# Designing a minibinder for a Helotiales But2 domain protein

The target is the ubiquitin 3 binding protein But2 C-terminal domain-containing protein from Helotiales.

Target sequence: MRFSRIVGSLLSAAAAVLAQEVDGYITIKHDIFVASIPAQWSGALELSHWLEPGEETIVPYSPIGAGTSIKISRDTDLTHGILQFEYTNNVLGPNQGCEIYLNLSDVDGRKSGEPGSPFIDAHINYYPVGVGSETCNMDILECLPWVECEAAFRHAWDNKKVHSCNKRPEGFVIELHQD

Starting binder: MMTRQELYDLFVEKALESAGKNDELFSLVESANRHYLKSIGIDMSDDEFDDLMDEVKDGWIELR

Co-folded model of the target and the binder:
């Protein structure tokens, strides 16, 4: 039956986590001051907060079946641009395709004429690490400072920019830094 | 062998589960759907797949 839907949407908490946990982490490294929100599962939205520069922030993988959009900005109310780091864990169940799909996106930041990402002046990296990373169809997604980022979705249906890993990596790293 | 209606129903359900209301996450689900069809041996042309995904997207938008 639809265990993953019930798990991911209702509790954003204990019941969902217990039924479909996977090991792994997203590590956010930044040497600039940023505002971040918690990972968003299946429509759940938590309040954003500031992340201190120079510290690592660790976010566990979402449960199997859930899509997650990690939103990073320069303000806690997300009104001046958003950069999104997104992934889904085995949407169609085990052994039915790749274990993870991912993208980089600035689409939420482009609402109503907004410029997209507020990090045009930063070097952005998004890459898999550890066991399983060798199964990904990419090494790194990169945005260079002062260059419009070709690696990122600029429209909801930029499907050619979707990436996948046959096996879920031990983790991903997100880097935002000034050159 | 799954019928087109069965595939449609499955893919709408998966979109609701994984993407919720997020358009970019739906794009990830579409990529997974393409890989799924290949994994179960269904040989669908790009045009047929795109047509099916258009129908799936419409259903997902109505139900989300």
């Amino acid at each position: 039956m639809r265990f993953s839907r019930i798990v991911g949407s209702l509790l954003s908490a204990a019941a969902a986590v217990l039924a479909q946990e996977v090991d792994g982490y997203i590590t956010i490294k930044h040497d600039i001051f940023v505002a971040s929100i918690p990972a968003q599962w299946s429509g759940a939205l938590e309040l954003s907060h500031w992340l201190e520069p120079g510290e690592e922030t660790i976010v566990p993988y979402s449960p199997i079946g859930a899509g997650t959009s990690i939103k990073i900005s320069r303000d806690t109310d997300l009104t001046h641009g958003i950069l999104q780091f997104e992934y889904t864990n085995n949407v169609l169940g085990p052994n039915q395709g790749c274990e993870i799909y991912l993208n980089l996106s600035d689409v939420d930041g482009r609402k109503s004429g907004e410029p997209g990402s507020p990090f045009i002046d930063a070097h952005i990296n998004y890459y898999p690490v550890g066991v399983g990373s060798e199964t990904c169809n990419m090494d790194i997604l990169e945005c260079l400072p002062w260059v419009e980022c070709e690696a990122a979705f600029r429209h909801a249906w930029d499907n050619k920019k979707v990436h996948s890993c046959n096996k879920r990596p031990e983790g991903f790293v997100i880097e935002l830094h000034q050159d | 062998m799954m019928t087109r209606q069965e595939l449609y129903d499955l893919f709408v359900e998966k979109a609701l589960e994984s993407a919720g209301k997020n358009d970019e996450l739906f794009s990830l689900v579409e990529s997974a759907n393409r890989h799924y069809l290949k994994s179960i041996g269904i040989d669908m042309s790009d045009d047929e797949f795109d047509d099916l995904m258009d129908e799936v997207k419409d259903g997902w938008i109505e139900l989300r």

All structures and outcomes here are computed rather than measured, and real binding may differ.

## 1. Glu24→Thr/Ser31→Ala

Problem: How does the starting binder respond to Glu24→Thr/Ser31→Ala in its second helix?

Solution: The mutant ranks better and becomes the parent, the design on which further replacements are made. Binder Glu24 sits near the target's acidic Glu86 and Asp108, whereas neutral Thr24 hydrogen-bonds to target Gln84 and Glu86 and rests against Ser105, Val107 and Phe153. Binder position 31 keeps target Tyr101 but loses Val162. Relief of charge repulsion probably helps, though neither replacement is tested alone.

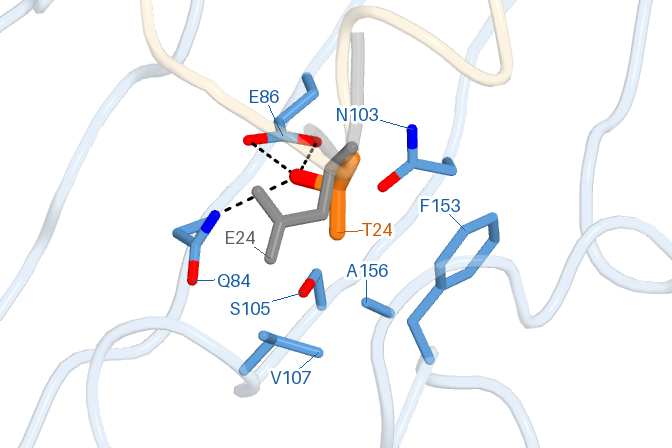
Glu24→Thr near target Gln84, Glu86 and Val107, with the old side chain gray, the new one orange and target residues blue. Only one of the repeated predictions is pictured each time, with dashes for its possible hydrogen bonds; the description keeps to bonds found in a majority of the models.

## 2. Phe11→Leu/Leu25→Tyr

Problem: What follows from Phe11→Leu in the binder's first helix and Leu25→Tyr in its second?

Solution: A large predicted loss, with no reliable placement on the target. Binder Phe11 has no steady contact, but Leu25 lies against target strand residues Gly67, Thr68, Ser69 and Glu86, where an aromatic ring may fit poorly.

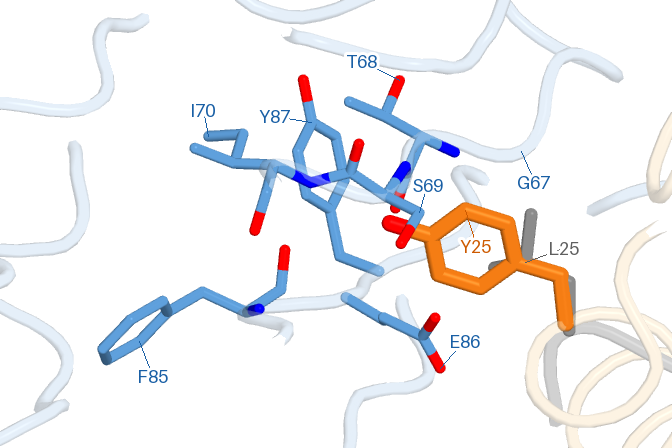
Leu25→Tyr, laid onto the parent's pose, beside target Gly67, Thr68, Ser69 and Glu86.

## 3. Leu28→Ala

Problem: What does shortening a binder side chain with Leu28→Ala do?

Solution: The mutant ranks far worse, and its position becomes uncertain. Binder Leu28 nestles among target Glu86, Tyr87, Thr88, Tyr101, Leu102, Asn103 and Val162. A methyl group cannot fill that space, so this single replacement likely removes a hydrophobic anchor.

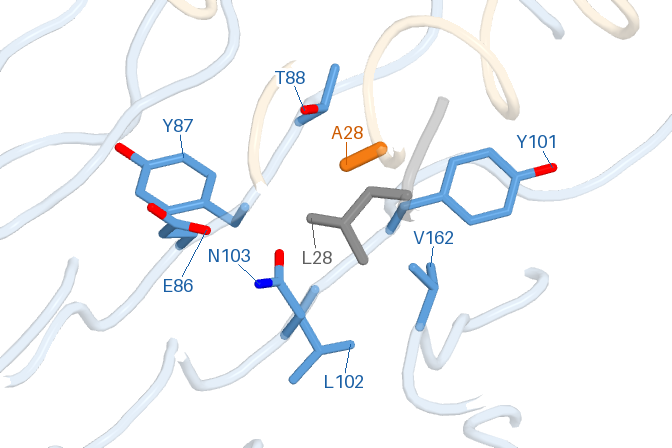
Leu28→Ala among target Tyr87, Tyr101, Leu102 and Val162.

## 4. Ser18→Asp/Asn33→His

Problem: How does the binder fare with Ser18→Asp/Asn33→His?

Solution: It is predicted to bind more weakly. Binder Ser18, in the first helix, hydrogen-bonds through its side chain to the backbone of target Gly65 and Gly67. Aspartate, lacking a hydroxyl donor, keeps only the backbone-to-backbone bond with Gly67. That may explain the loss, although His33 could contribute despite having no steady target contact.

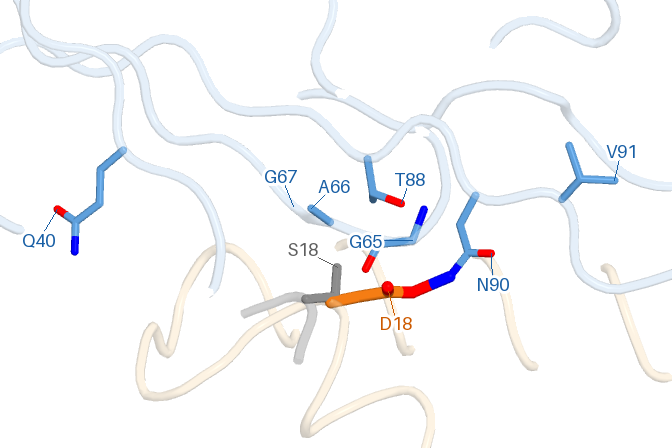
Ser18→Asp beside target Gly65, Ala66 and Gly67.

## 5. Leu25→Tyr/Tyr36→Ser

Problem: What happens when the binder carries Leu25→Tyr/Tyr36→Ser?

Solution: The predicted effect is strongly negative, and no dependable complex emerges. Tyrosine may again crowd the target around Gly67, while serine removes the binder ring that touches target Leu92. Either could be responsible.

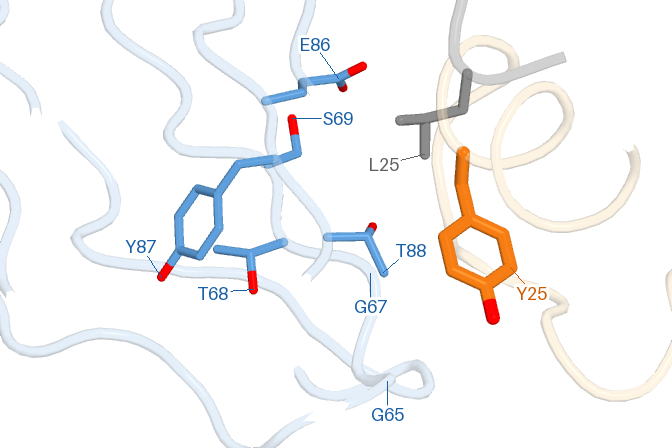
Leu25→Tyr near target Gly67, Thr68 and Glu86.

## 6. Leu25→Ile/Ser27→Asp

Problem: What is the effect of Leu25→Ile/Ser27→Asp in the binder's second helix?

Solution: This mutant ranks far below the parent and cannot be placed reliably. Isoleucine branches closer to the backbone than leucine, which may spoil the fit against target Gly67 and Thr68. Binder Ser27 touches target Phe153 and hydrogen-bonds to Asn159, and a charge may be unwelcome beside that ring.

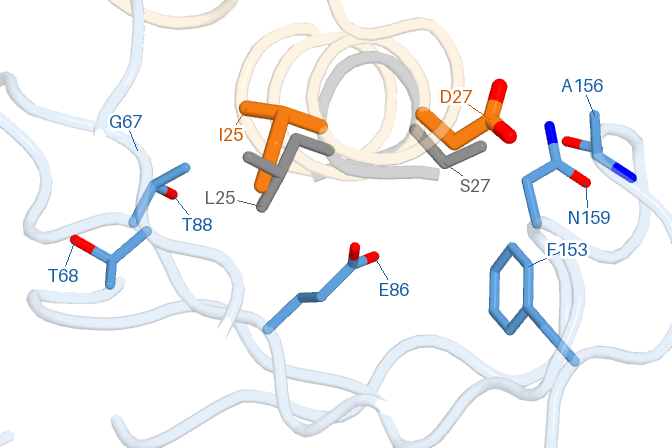
Leu25→Ile/Ser27→Asp with target Gly67, Thr68, Phe153 and Asn159.

## 7. Lys14→Ile/Thr24→Met

Problem: How do the hydrophobic replacements Lys14→Ile/Thr24→Met affect the binder?

Solution: They bring a large predicted loss and leave the binding mode unresolved. Binder Lys14 has no steady contact in this parent. Suspicion falls more on Met24, which is longer than threonine and lacks a hydroxyl for target Gln84 and Glu86.

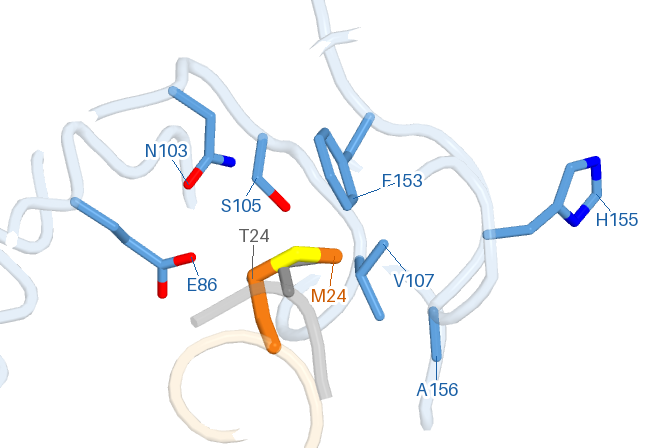
Thr24→Met near target Glu86, Ser105, Val107 and Phe153.

## 8. Leu28→Lys/Glu30→Met

Problem: Where does Leu28→Lys/Glu30→Met leave the binder?

Solution: Far behind the parent in rank, without a trustworthy placement. Lysine would bury a charge where binder Leu28 meets target Tyr101, Leu102 and Val162. This seems the likelier cause, since binder Glu30 only grazes target Asn159.

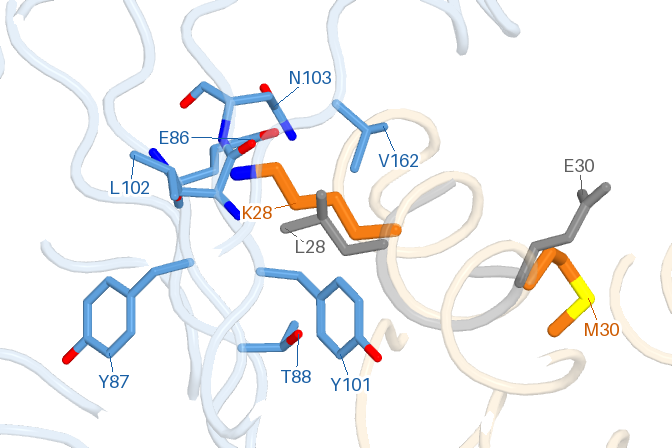
Leu28→Lys/Glu30→Met, laid onto the parent's pose, with target Tyr101, Leu102 and Val162.

## 9. Phe11→Leu

Problem: What does binder Phe11→Leu do on its own?

Solution: The ranking is about unchanged, and the parent stays. Neither side chain contacts the target steadily, and new contacts elsewhere, such as binder His35 with target Gln96, bring no clear benefit. This points to Leu25→Tyr as the damaging replacement in mutant 2.

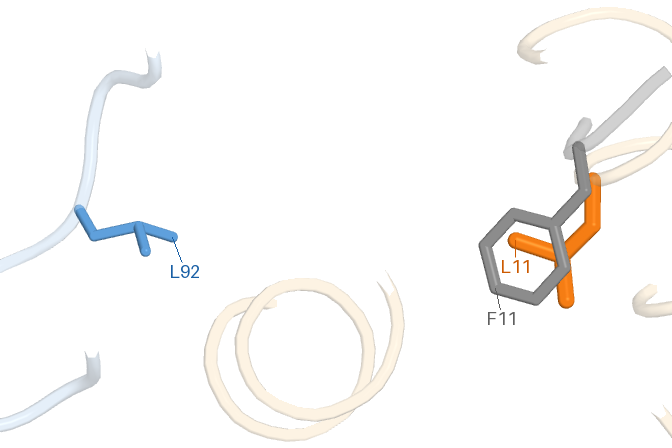
Phe11→Leu with target Leu92.

## 10. Ala32→Met/His35→Tyr

Problem: How does the binder respond to the larger side chains of Ala32→Met/His35→Tyr?

Solution: The predicted effect is negative. Binder Met32 adds contact with target Thr88, and binder Asp23 gains a salt bridge to target Lys111. However, Tyr35 loses histidine's hydrogen bond to target Tyr101 and its contact with Cys98, while binder Leu28 loses target Glu86. These losses appear to outweigh the additions.

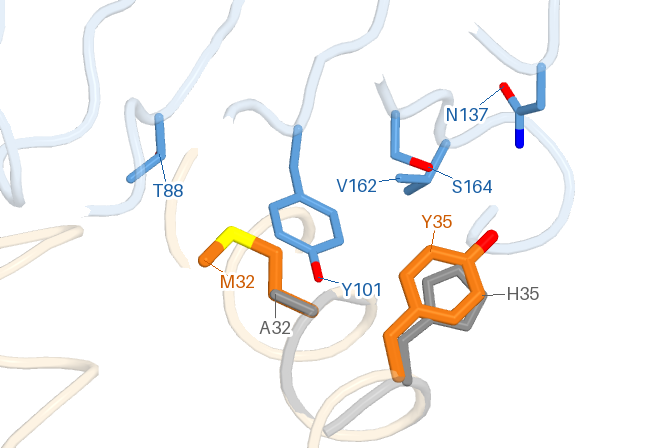
Ala32→Met/His35→Tyr near target Thr88 and Tyr101, with the parent laid onto the new pose.

## 11. Glu17→Leu/Ser27→Leu

Problem: What comes of two new binder leucines, Glu17→Leu/Ser27→Leu?

Solution: Binding is predicted to be much weaker, with no settled position. Binder Glu17 only brushes target Ser42. Leucine at 27 cannot make serine's hydrogen bond to target Asn159 and may crowd Phe153, making it the more plausible cause.

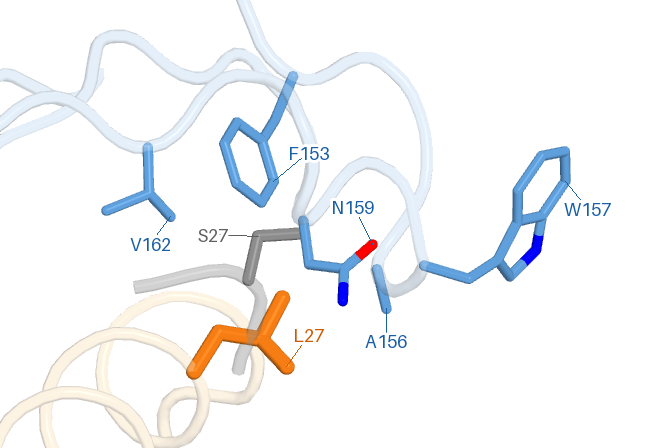
Ser27→Leu beside target Phe153, Ala156 and Asn159.

## 12. Phe11→Tyr/Thr24→Asn

Problem: How does Phe11→Tyr/Thr24→Asn compare with the parent binder?

Solution: It ranks worse. Binder Asn24 hydrogen-bonds to target Glu86 and Ser105 but gives up Gln84, Val107 and Phe153, while position 11 still has no steady contact. Polarity alone seems insufficient at 24, where threonine offers a methyl group as well as a hydroxyl.

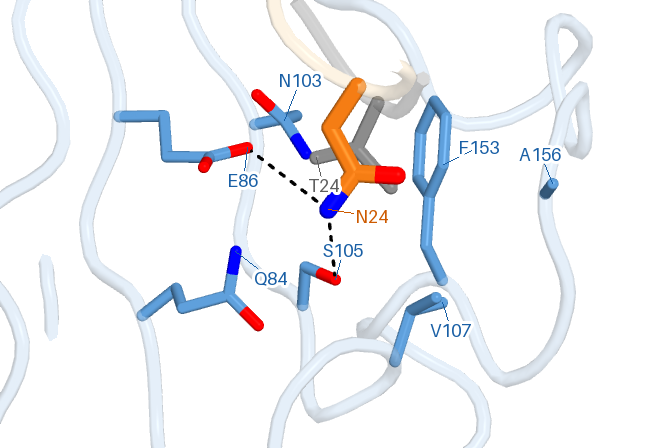
Thr24→Asn among target Gln84, Glu86, Ser105, Val107 and Phe153.

## 13. Val12→Leu/Ser39→Ala

Problem: What results from Val12→Leu/Ser39→Ala in the binder's first and second helices?

Solution: A predicted gain, making this the new parent. Binder position 39 shifts its contact from target Asn95 to loop neighbor Gln96, which binder Tyr36 also reaches, although binder Thr24 loses its bond to target Gln84. Position 12 has no steady contact. Both new residues favor helices more than the old ones, so a steadier fold may contribute.

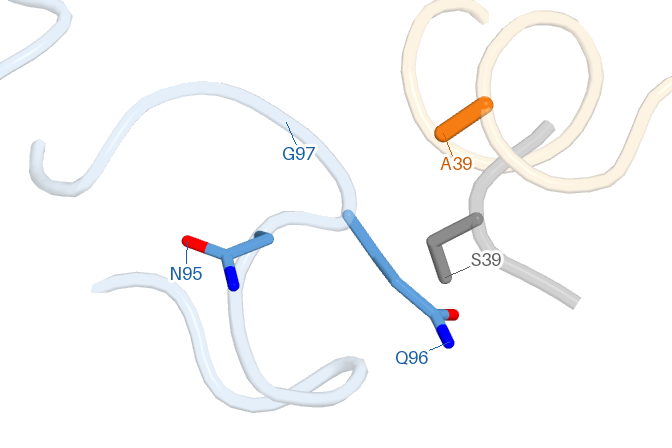
Ser39→Ala beside target Asn95 and Gln96.

## 14. Asp23→Phe/Leu28→Val

Problem: How does the binder fare with Asp23→Phe/Leu28→Val?

Solution: It ranks far worse, and its placement is unreliable. Binder Asp23 lies against target Trp157, where phenylalanine adds bulk. Valine at 28 is hydrophobic but probably too short to fill leucine's place by target Tyr101 and Val162, consistent with the alanine result.

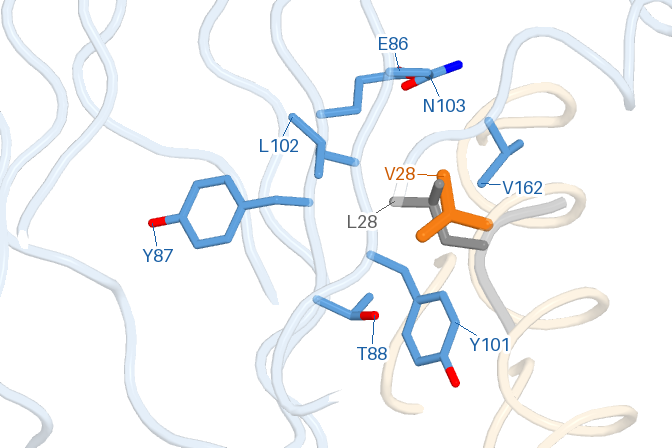
Leu28→Val among target Tyr87, Tyr101, Leu102 and Val162.

## 15. Leu16→Met/Ala19→Glu

Problem: What does Leu16→Met/Ala19→Glu do in the binder's first helix?

Solution: The predicted loss is large, with no convincing complex. Neither original residue contacts the target steadily, so the contacts do not explain it. A disturbed binder fold is one possibility.

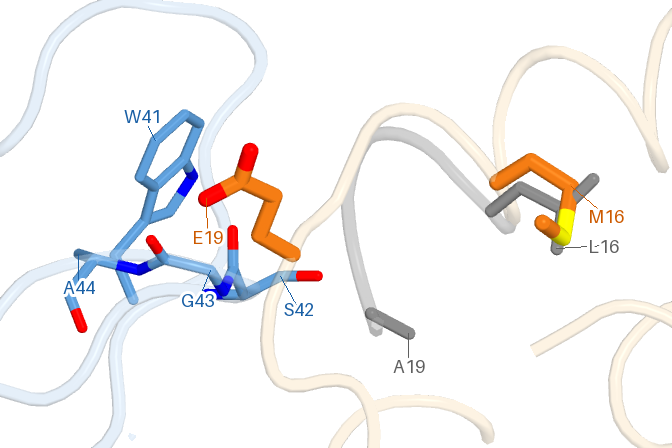
Leu16→Met/Ala19→Glu, laid onto the parent's pose, with target Trp41, Ser42, Gly43 and Ala44.

## 16. Asn33→Ala

Problem: What is the effect of Asn33→Ala in the binder's second helix?

Solution: The mutant is predicted to bind more tightly and becomes the parent. Either side chain only skims target Leu92, but binder Phe11 and Ala32 now touch that leucine. Small, helix-favoring alanine may let its neighbors settle closer.

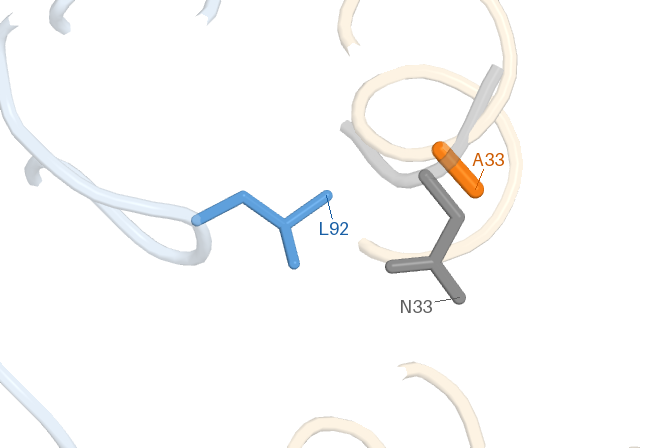
Asn33→Ala near target Leu92.

## 17. Glu13→Lys/Ala31→Val

Problem: What follows when the binder takes Glu13→Lys/Ala31→Val?

Solution: The predicted effect is positive, and both replacements are kept. Binder Val31 retains target Tyr101 and extends to Asn159 and Val162, while binder Thr24 regains its bond to target Gln84. Fuller hydrophobic contact is a plausible reason, though Lys13, with no steady target contact, may also contribute.

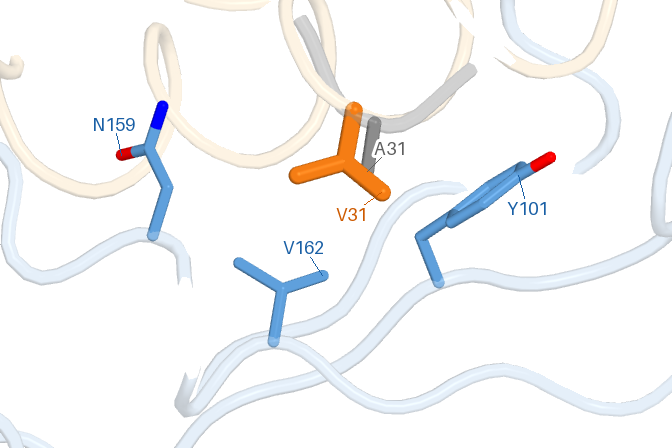
Ala31→Val between target Tyr101, Asn159 and Val162.

## What the predictions favor

Mutant 17 is the best design overall. It ranks far better than the start and has a confidently modelled interface, carrying Val12→Leu/Glu13→Lys/Glu24→Thr/Ser31→Val/Asn33→Ala/Ser39→Ala.

Final binder: MMTRQELYDLFLKKALESAGKNDTLFSLVEVAARHYLKAIGIDMSDDEFDDLMDEVKDGWIELR

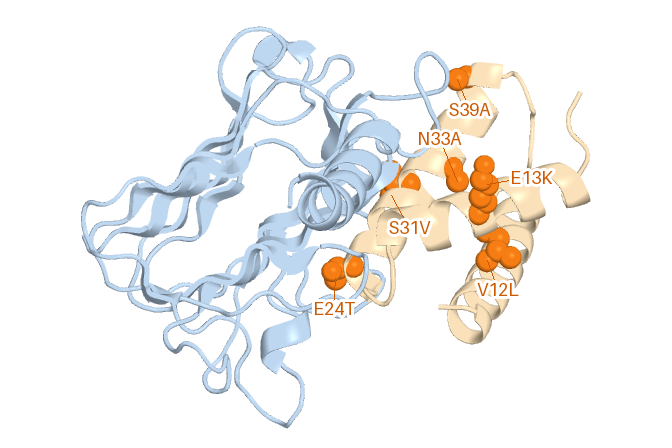
The final complex, with the target pale blue, the binder pale orange and side chains that differ from the start as orange spheres.

The binder's second helix carries most of the modelled interface. The predictions favor leucine at binder position 28 and a compact hydrophobic residue such as valine at 31, both against target Tyr101 and Val162, plus leucine at 25 over target Gly67 and Thr68. At the edges, binder Phe11, Lys14, Ala32 and Tyr36 surround target Leu92, helped apparently by alanine at 33, while binder Asp23, Phe26, Lys57 and Trp60 meet target Trp157.

Neutral hydrogen-bonding side chains are favored at the polar sites: binder Thr24 for target Gln84 and Glu86, binder Ser18 for the target backbone at Gly65, binder Ser27 for target Asn159, and binder His35 for target Tyr101.

The predictions argue against shortening or charging binder Leu28, tyrosine at 25, acidic residues at 18 or 24, and larger side chains at 24 or 27. Most of these warnings rest on paired replacements, and the evidence is firmest for keeping Leu28.